Student: An arginine on a helix of this bacterial glutathione S-transferase-like protein lies amid the loops of an antibody Fv. How do replacements around it fare?

The target: MSKQRLYHLCARDAWRAAASQGRYEGSALDRSDGFIHCSTLEQVEATANRFFAGRTDLVLLTINPARIDGDLRWEAAASRDGELFPHVYGVLPLEAVLSAETWQPDRDGLFRLSVTDDTPL

The starting Fv: VH: EVKLEESGGGLVQPGGSMKLSCVASGFTSNDYLTNWVRQSPEKGLEWVAEIIITLNSYVTYYAESVKGRFTISSDKSKRSVYLQMNNLRAEDTGIYFCSLFVLGGVYWGQGTLVTVSS VL: QAVVTQESALTTSPGETVTLTCRSSTGAVTDDNYPNWVQEKPDHLFTGLIGGTDYRNPGVPARFSGSLIGDKAALTITGAQTDDEAIYFCALFYGDGLVFGGGTKLTVL

Predicted structure:
């Protein structure tokens, strides 16, 4: 079913490893928590700035949720005032990744989205 | 069986240009990464450039010593990766290898010699 | 810039177990560095052995294994053979590139 795009933030090293292996199992934090932390378009900028400020090795993955063959759940995060976030349980197949782009912070160390495609899939 | 074949090396004068090719076969994954690595007696093995290839995208990185002079690119339909080298210097002399990472494994070609000399 | 350090030379005998190590100047080596091992024989013949810490390439003999030991990556040859005499390189990924060690010359006597 056509849905909104999901977004995931990972280190360049994690994306390199995923391409080398042909699958993405998440960051160390994702693996420890048991799911891959994702965001909606409306959530991703705040997530980048809260957890990744100043990072110069960040890669933004744009994900088609229809191609996730694992379990996608919308779960509350206590640290985010109970807001629901998309969590992918299991491995993220790389064919679900619509794009992978280096995302650099500005001079203040902050991430800002400049152009996005929110057209339904 | 995964196989890599480099080509395009030779003798070139300083300031010249050269394009290297790496053709890969023996795998079906759409996700892999290729590095160009060069070997010289003075510096041993030295990483040059990287292209991370997935079904819908690619990401490239360069060593500082070649940034602005070298460009890595690909033709996914031919399983080929290229290294365009411009404004060549004597210190770029070496044997250039492509190194492929795919499905967990790491593979190397036989290398192609690049000599930059007046 | 990060420096990757390996033993310059090691000597072993046929049938013995030998371990080559790979150290990072930036701290402990982890899976995130995707430690990988390649064997060089004359003349500049490189054969990939281990990808991503412990993944043995298809066709590589089972006597070769990769691991993390303490704060280093390691290549262990269990039951070394005379044709294992070669130079062994490790390489570590860092955020903006791949860094090779200087190589370990393994002699099997």

Tutor: Every structure and effect we discuss is computed rather than measured. That arginine is Arg16. Target residues carry no prefix, while H: and L: mark the antibody's heavy and light chains, each numbered sequentially. Each mutant faces the incumbent, the best design so far.

Student: Does L:F93R gain or lose affinity?

Tutor: It is predicted to lose a great deal. L:Phe93, in CDR-L3, lies against Arg16, and the mutant cannot be placed reliably on the target. Trading a ring for a positive charge probably sets up repulsion.

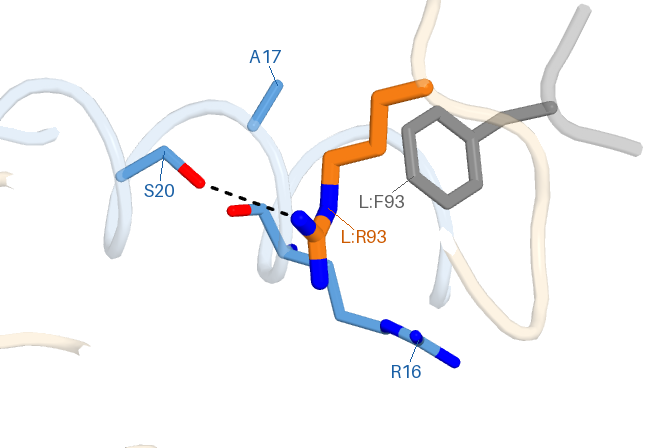
L:F93R near Arg16, Ala17 and Ser20, with the old side chain gray, the new one orange and target residues blue. Throughout, dashed lines are the polar contacts of just the one model drawn; the text goes by what most predictions agree on, which may be fewer bonds.

Student: Is H:F101Y worth it?

Tutor: Not for binding; no change is expected. Either ring at this CDR-H3 position rests against Ser20, and the added hydroxyl finds no hydrogen-bond partner on the target.

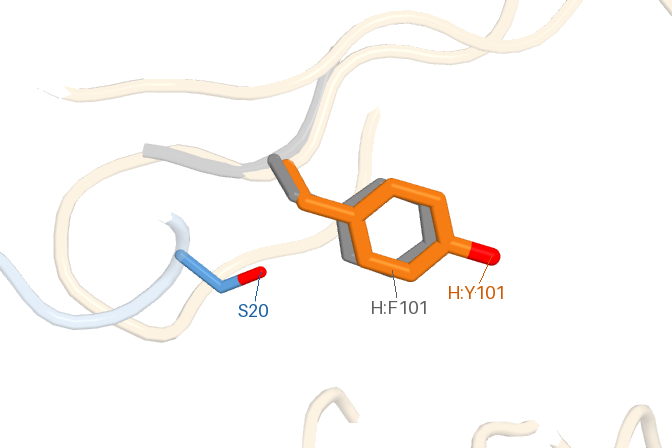
H:F101Y beside Ser20.

Student: Would L:D96Q outcompete the incumbent?

Tutor: Plausibly not; the predictions are evenly matched. Aspartate and glutamine both only graze Arg12, so the negative charge at this CDR-L3 position seems to contribute little.

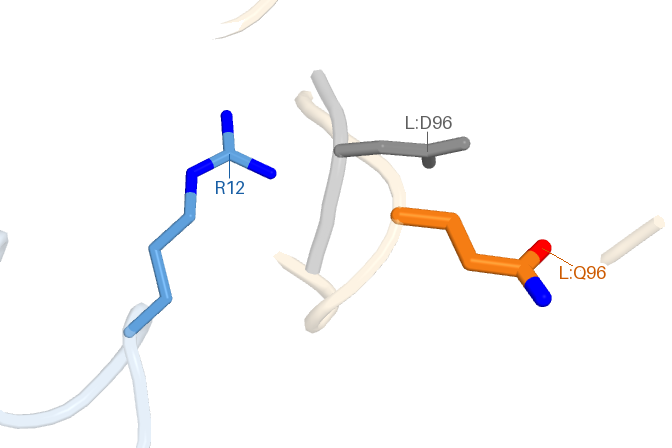
L:D96Q near Arg12.

Student: Does H:D31S bind less well?

Tutor: No, it is predicted to bind better, and becomes the incumbent. H:Asp31, in CDR-H1, presses against Ala19 and Leu94. Serine gives up Leu94 but keeps Ala19 and hydrogen-bonds to its backbone. A small, neutral hydrogen-bond donor probably suits this nonpolar patch better than a carboxylate.

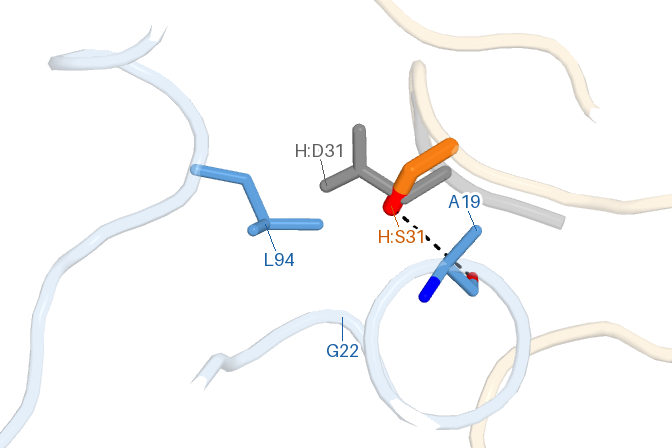
H:D31S with Ala19, Gly22 and Leu94.

Student: Could L:Y94H boost binding?

Tutor: Yes, a boost is predicted, and it carries forward. The backbone of L:Tyr94 hydrogen-bonds to Arg16, whereas histidine merely brushes Asp13 and Arg16. Elsewhere, framework residue H:Tyr61 gains a hydrogen bond to Thr102, and L:Phe93 reaches Asp13. The benefit may be indirect, since histidine's own contacts do not explain it.

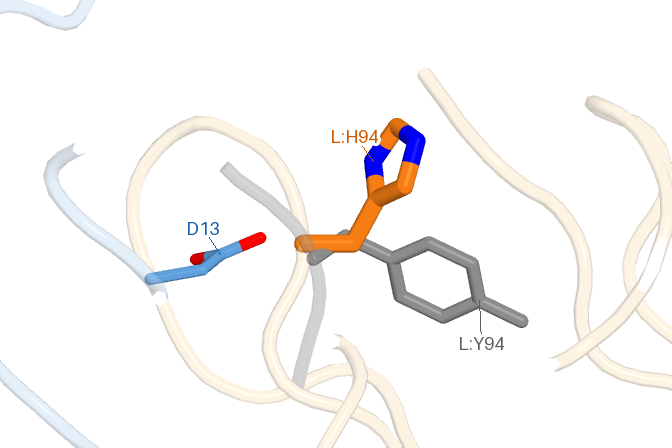
L:Y94H near Asp13.

Student: How does H:S57A/H:L103N affect affinity?

Tutor: Predicted affinity increases, and both replacements join the incumbent. H:Ala57, in CDR-H2, touches Ser99 as serine does, and H:Asn103, in CDR-H3, keeps leucine's backbone hydrogen bond with Ser20. Meanwhile, H:Tyr32 gains a backbone-to-backbone bond with Ala19, and H:Asn56 leaves Leu98 and bonds to the backbone of Glu95. The loops may settle better, but neither replacement can be credited alone.

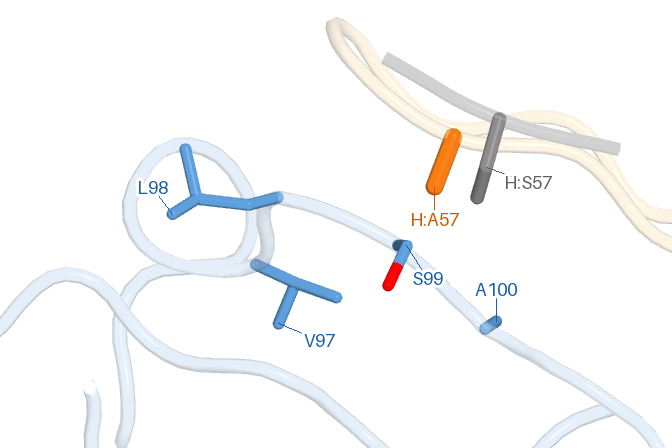
H:S57A with Val97, Leu98, Ser99 and Ala100.

Student: Is affinity gained or lost with H:S31A/L:G97M?

Tutor: The predicted loss is large. Alanine still touches Ala19 but lacks the hydroxyl for serine's hydrogen bond. L:Gly97, in CDR-L3, only skims Arg16, and methionine there adds a backbone bond to it. However, H:Tyr32 loses its bond with Ala19, and H:Leu33 leaves Arg16. Either replacement, or both, could be responsible.

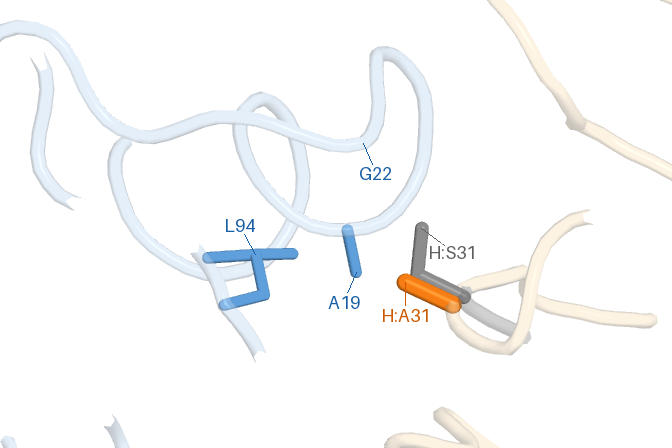
H:S31A with Ala19, Gly22 and Leu94.

Student: What about H:E50K, is that worth making?

Tutor: Probably not; binding is predicted to fall sharply. H:Glu50, in CDR-H2, forms a salt bridge with Arg16, and with lysine no dependable binding arrangement emerges. Reversing the charge presumably turns attraction into repulsion.

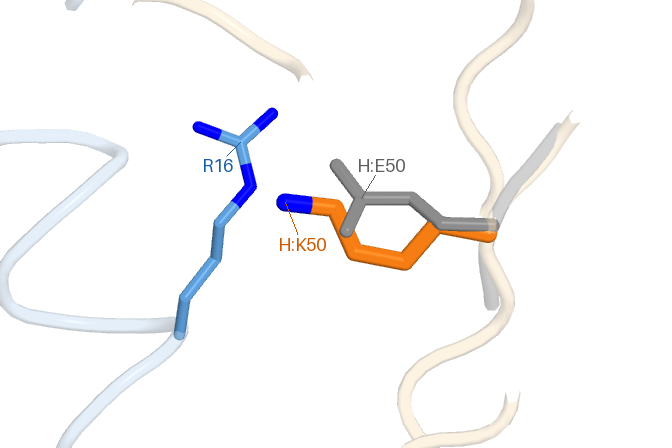
H:E50K beside Arg16, with the mutant overlaid on the earlier design's pose.

Student: Would L:G97K beat the incumbent for the target?

Tutor: No, it is predicted to lose by a wide margin. Like methionine, lysine turns glycine's glancing contact with Arg16 into a backbone hydrogen bond. Yet the bonds from H:Tyr32 to Ala19, H:Asn56 to Glu95 and H:Tyr61 to Thr102 disappear, although H:Asn56 finds the backbone of Val97 instead. Both mutants with a long side chain here fare poorly, suggesting that glycine's size or flexibility helps the Fv seat itself.

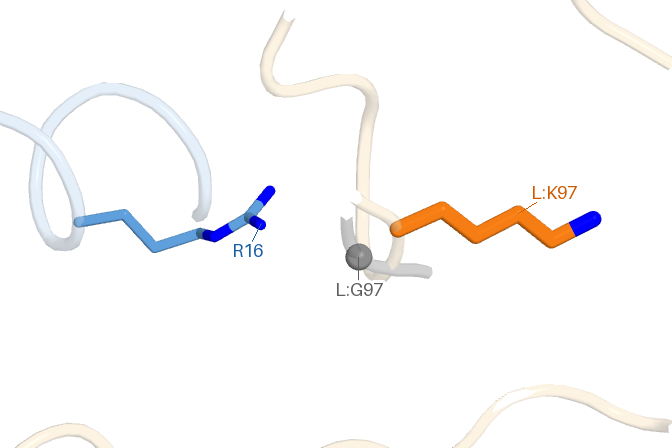
L:G97K near Arg16.

Student: Does H:T54D/L:H94M bind less well than the incumbent?

Tutor: Yes, far less well in the prediction. H:Thr54, in CDR-H2, rests against Trp15; aspartate keeps that contact and adds Leu94, putting a charge among hydrophobic side chains. Methionine retains histidine's faint contact with Asp13 but not with Arg16. The hydrogen bonds from H:Ser31 to Ala19 and H:Asn56 to Glu95 also go. Shielding the charge from water may be costly, but the two effects cannot be separated.

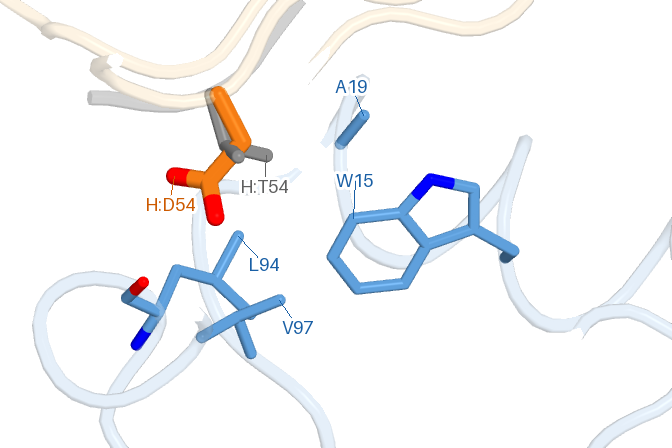
H:T54D with Trp15, Ala19, Leu94 and Val97.

Student: Could H:N56D strengthen binding?

Tutor: No, predicted binding stays level, so the incumbent stands. This CDR-H2 position exchanges a hydrogen bond to the backbone of Glu95 for a salt bridge with Arg67. The two interactions seem to be worth about the same.

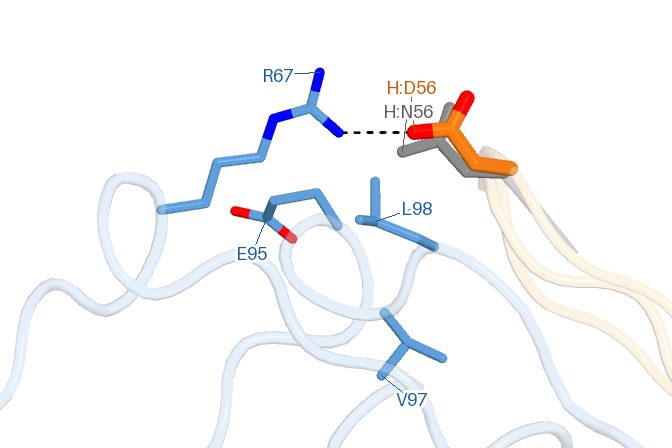
H:N56D with Arg67, Glu95, Val97 and Leu98.

Student: What is the effect of H:I52M on affinity?

Tutor: Predicted affinity decreases. H:Ile52, in CDR-H2, nestles against Trp15 and Arg16. Methionine keeps both and extends to Ala19, but H:Ser31 no longer sits snugly against Ala19, H:Tyr32 loses its bond there, and H:Leu33 shifts from Arg16 to Ala19 and Ser20. The longer side chain may crowd CDR-H1.

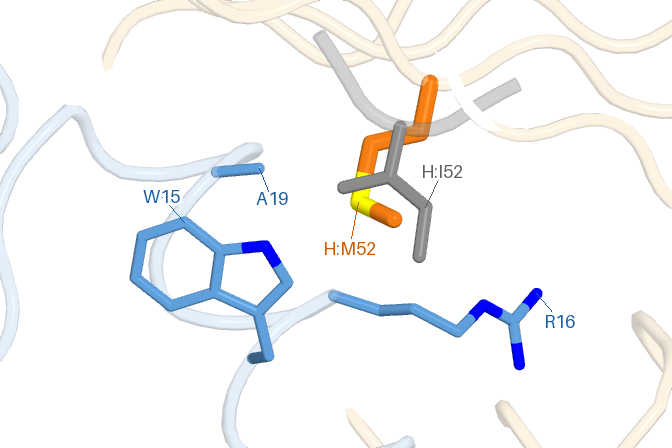
H:I52M with Trp15, Arg16 and Ala19.

Student: Does L:F93L gain affinity or lose it?

Tutor: It is expected to lose heavily. L:Phe93 now contacts both Asp13 and Arg16, and with leucine the complex cannot be modelled convincingly. Leucine is uncharged, so repulsion cannot be the whole story at this position. A flat aromatic face, which can pair with arginine's positive group, may be what counts.

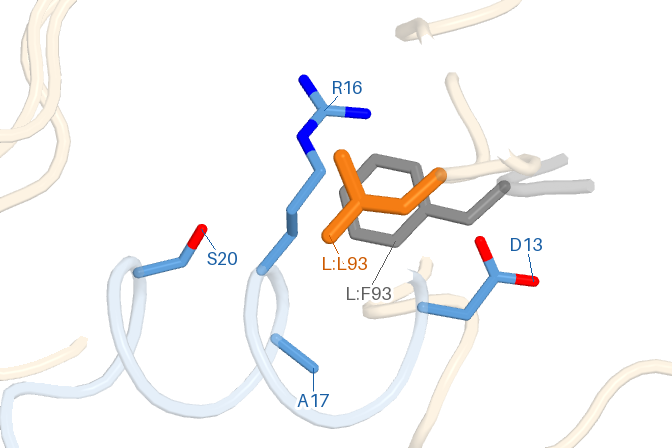
L:F93L with Asp13, Arg16, Ala17 and Ser20.

Student: Is L:F93W worthwhile?

Tutor: Not for binding, which is expected to stay about the same. Tryptophan stays against Arg16 and trades Asp13 for Ala17, while L:Tyr34 loses contact with Ser20. That fits the idea that this spot needs an aromatic ring, with no advantage to a larger one. Phenylalanine stays.

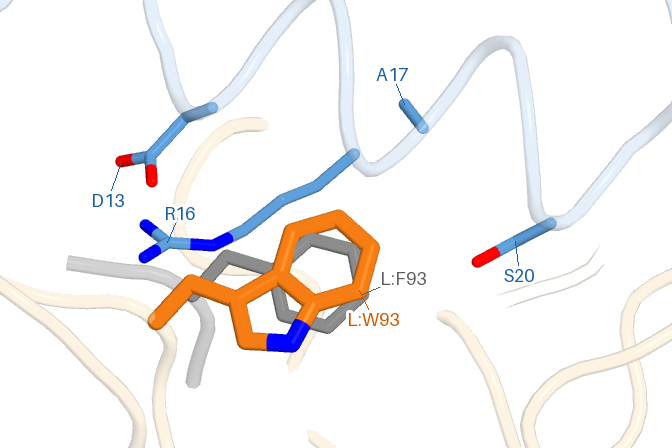
L:F93W with Asp13, Arg16, Ala17 and Ser20.

Student: Would H:T54L/L:Y34R outcompete the incumbent?

Tutor: No, it is predicted to fall far behind. Leucine abandons threonine's contact with Trp15 for Leu94. In CDR-L1, arginine covers Ala17, Ser20 and Gln21 as tyrosine does, and adds a hydrogen bond to Ser20. But H:Ser31 and H:Tyr32 both lose their bonds to Ala19. That may outweigh the new bond, though the loss cannot be assigned to either replacement.

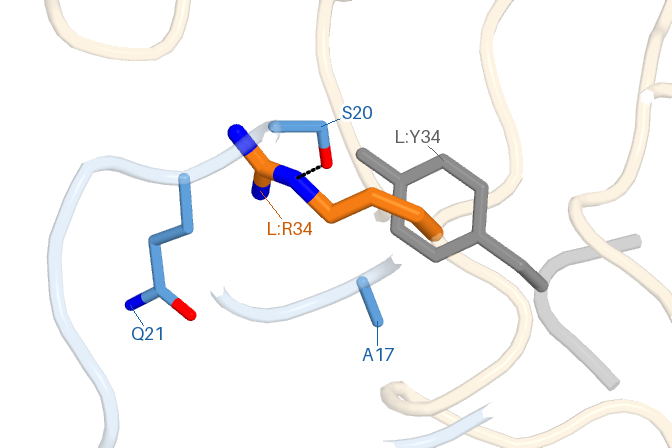
L:Y34R with Ala17, Ser20 and Gln21.

Student: Which design is best overall?

Tutor: The one carrying H:D31S/H:S57A/H:L103N/L:Y94H. It is predicted to bind far better than the starting Fv, with a confidently modelled interface.

Its sequence: VH: EVKLEESGGGLVQPGGSMKLSCVASGFTSNSYLTNWVRQSPEKGLEWVAEIIITLNAYVTYYAESVKGRFTISSDKSKRSVYLQMNNLRAEDTGIYFCSLFVNGGVYWGQGTLVTVSS VL: QAVVTQESALTTSPGETVTLTCRSSTGAVTDDNYPNWVQEKPDHLFTGLIGGTDYRNPGVPARFSGSLIGDKAALTITGAQTDDEAIYFCALFHGDGLVFGGGTKLTVL

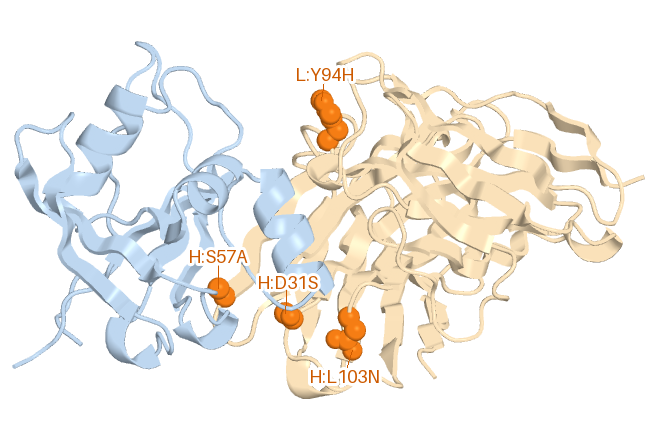
The whole final complex, with the target pale blue, the binder pale orange and side chains that differ from the start as orange spheres.

Student: So what does this target want from a binder?

Tutor: Above all, the predictions favor surrounding Arg16 with a negative charge from H:Glu50 and an aromatic ring, phenylalanine or tryptophan, at L:93. Along the same helix, they favor branched H:Ile52 against Trp15, and the small donor H:Ser31 bonded to the backbone of Ala19, joined by the backbone of H:Tyr32. Ser20 takes backbone bonds from CDR-H3 and either phenylalanine or tyrosine at H:101.

They also favor L:His94 and the H:Ala57/H:Asn103 pair, apparently through effects on other contacts, and keeping glycine at L:97. H:Thr54 and L:Tyr34 are reasonable to retain, though neither is replaced on its own. H:56 accepts asparagine or aspartate, and L:96 aspartate or glutamine.

The predictions argue against positive charges facing Arg16, a nonaromatic residue at L:93, long side chains at H:52 or L:97, and new contacts that come at the expense of the hydrogen bonds to Ala19.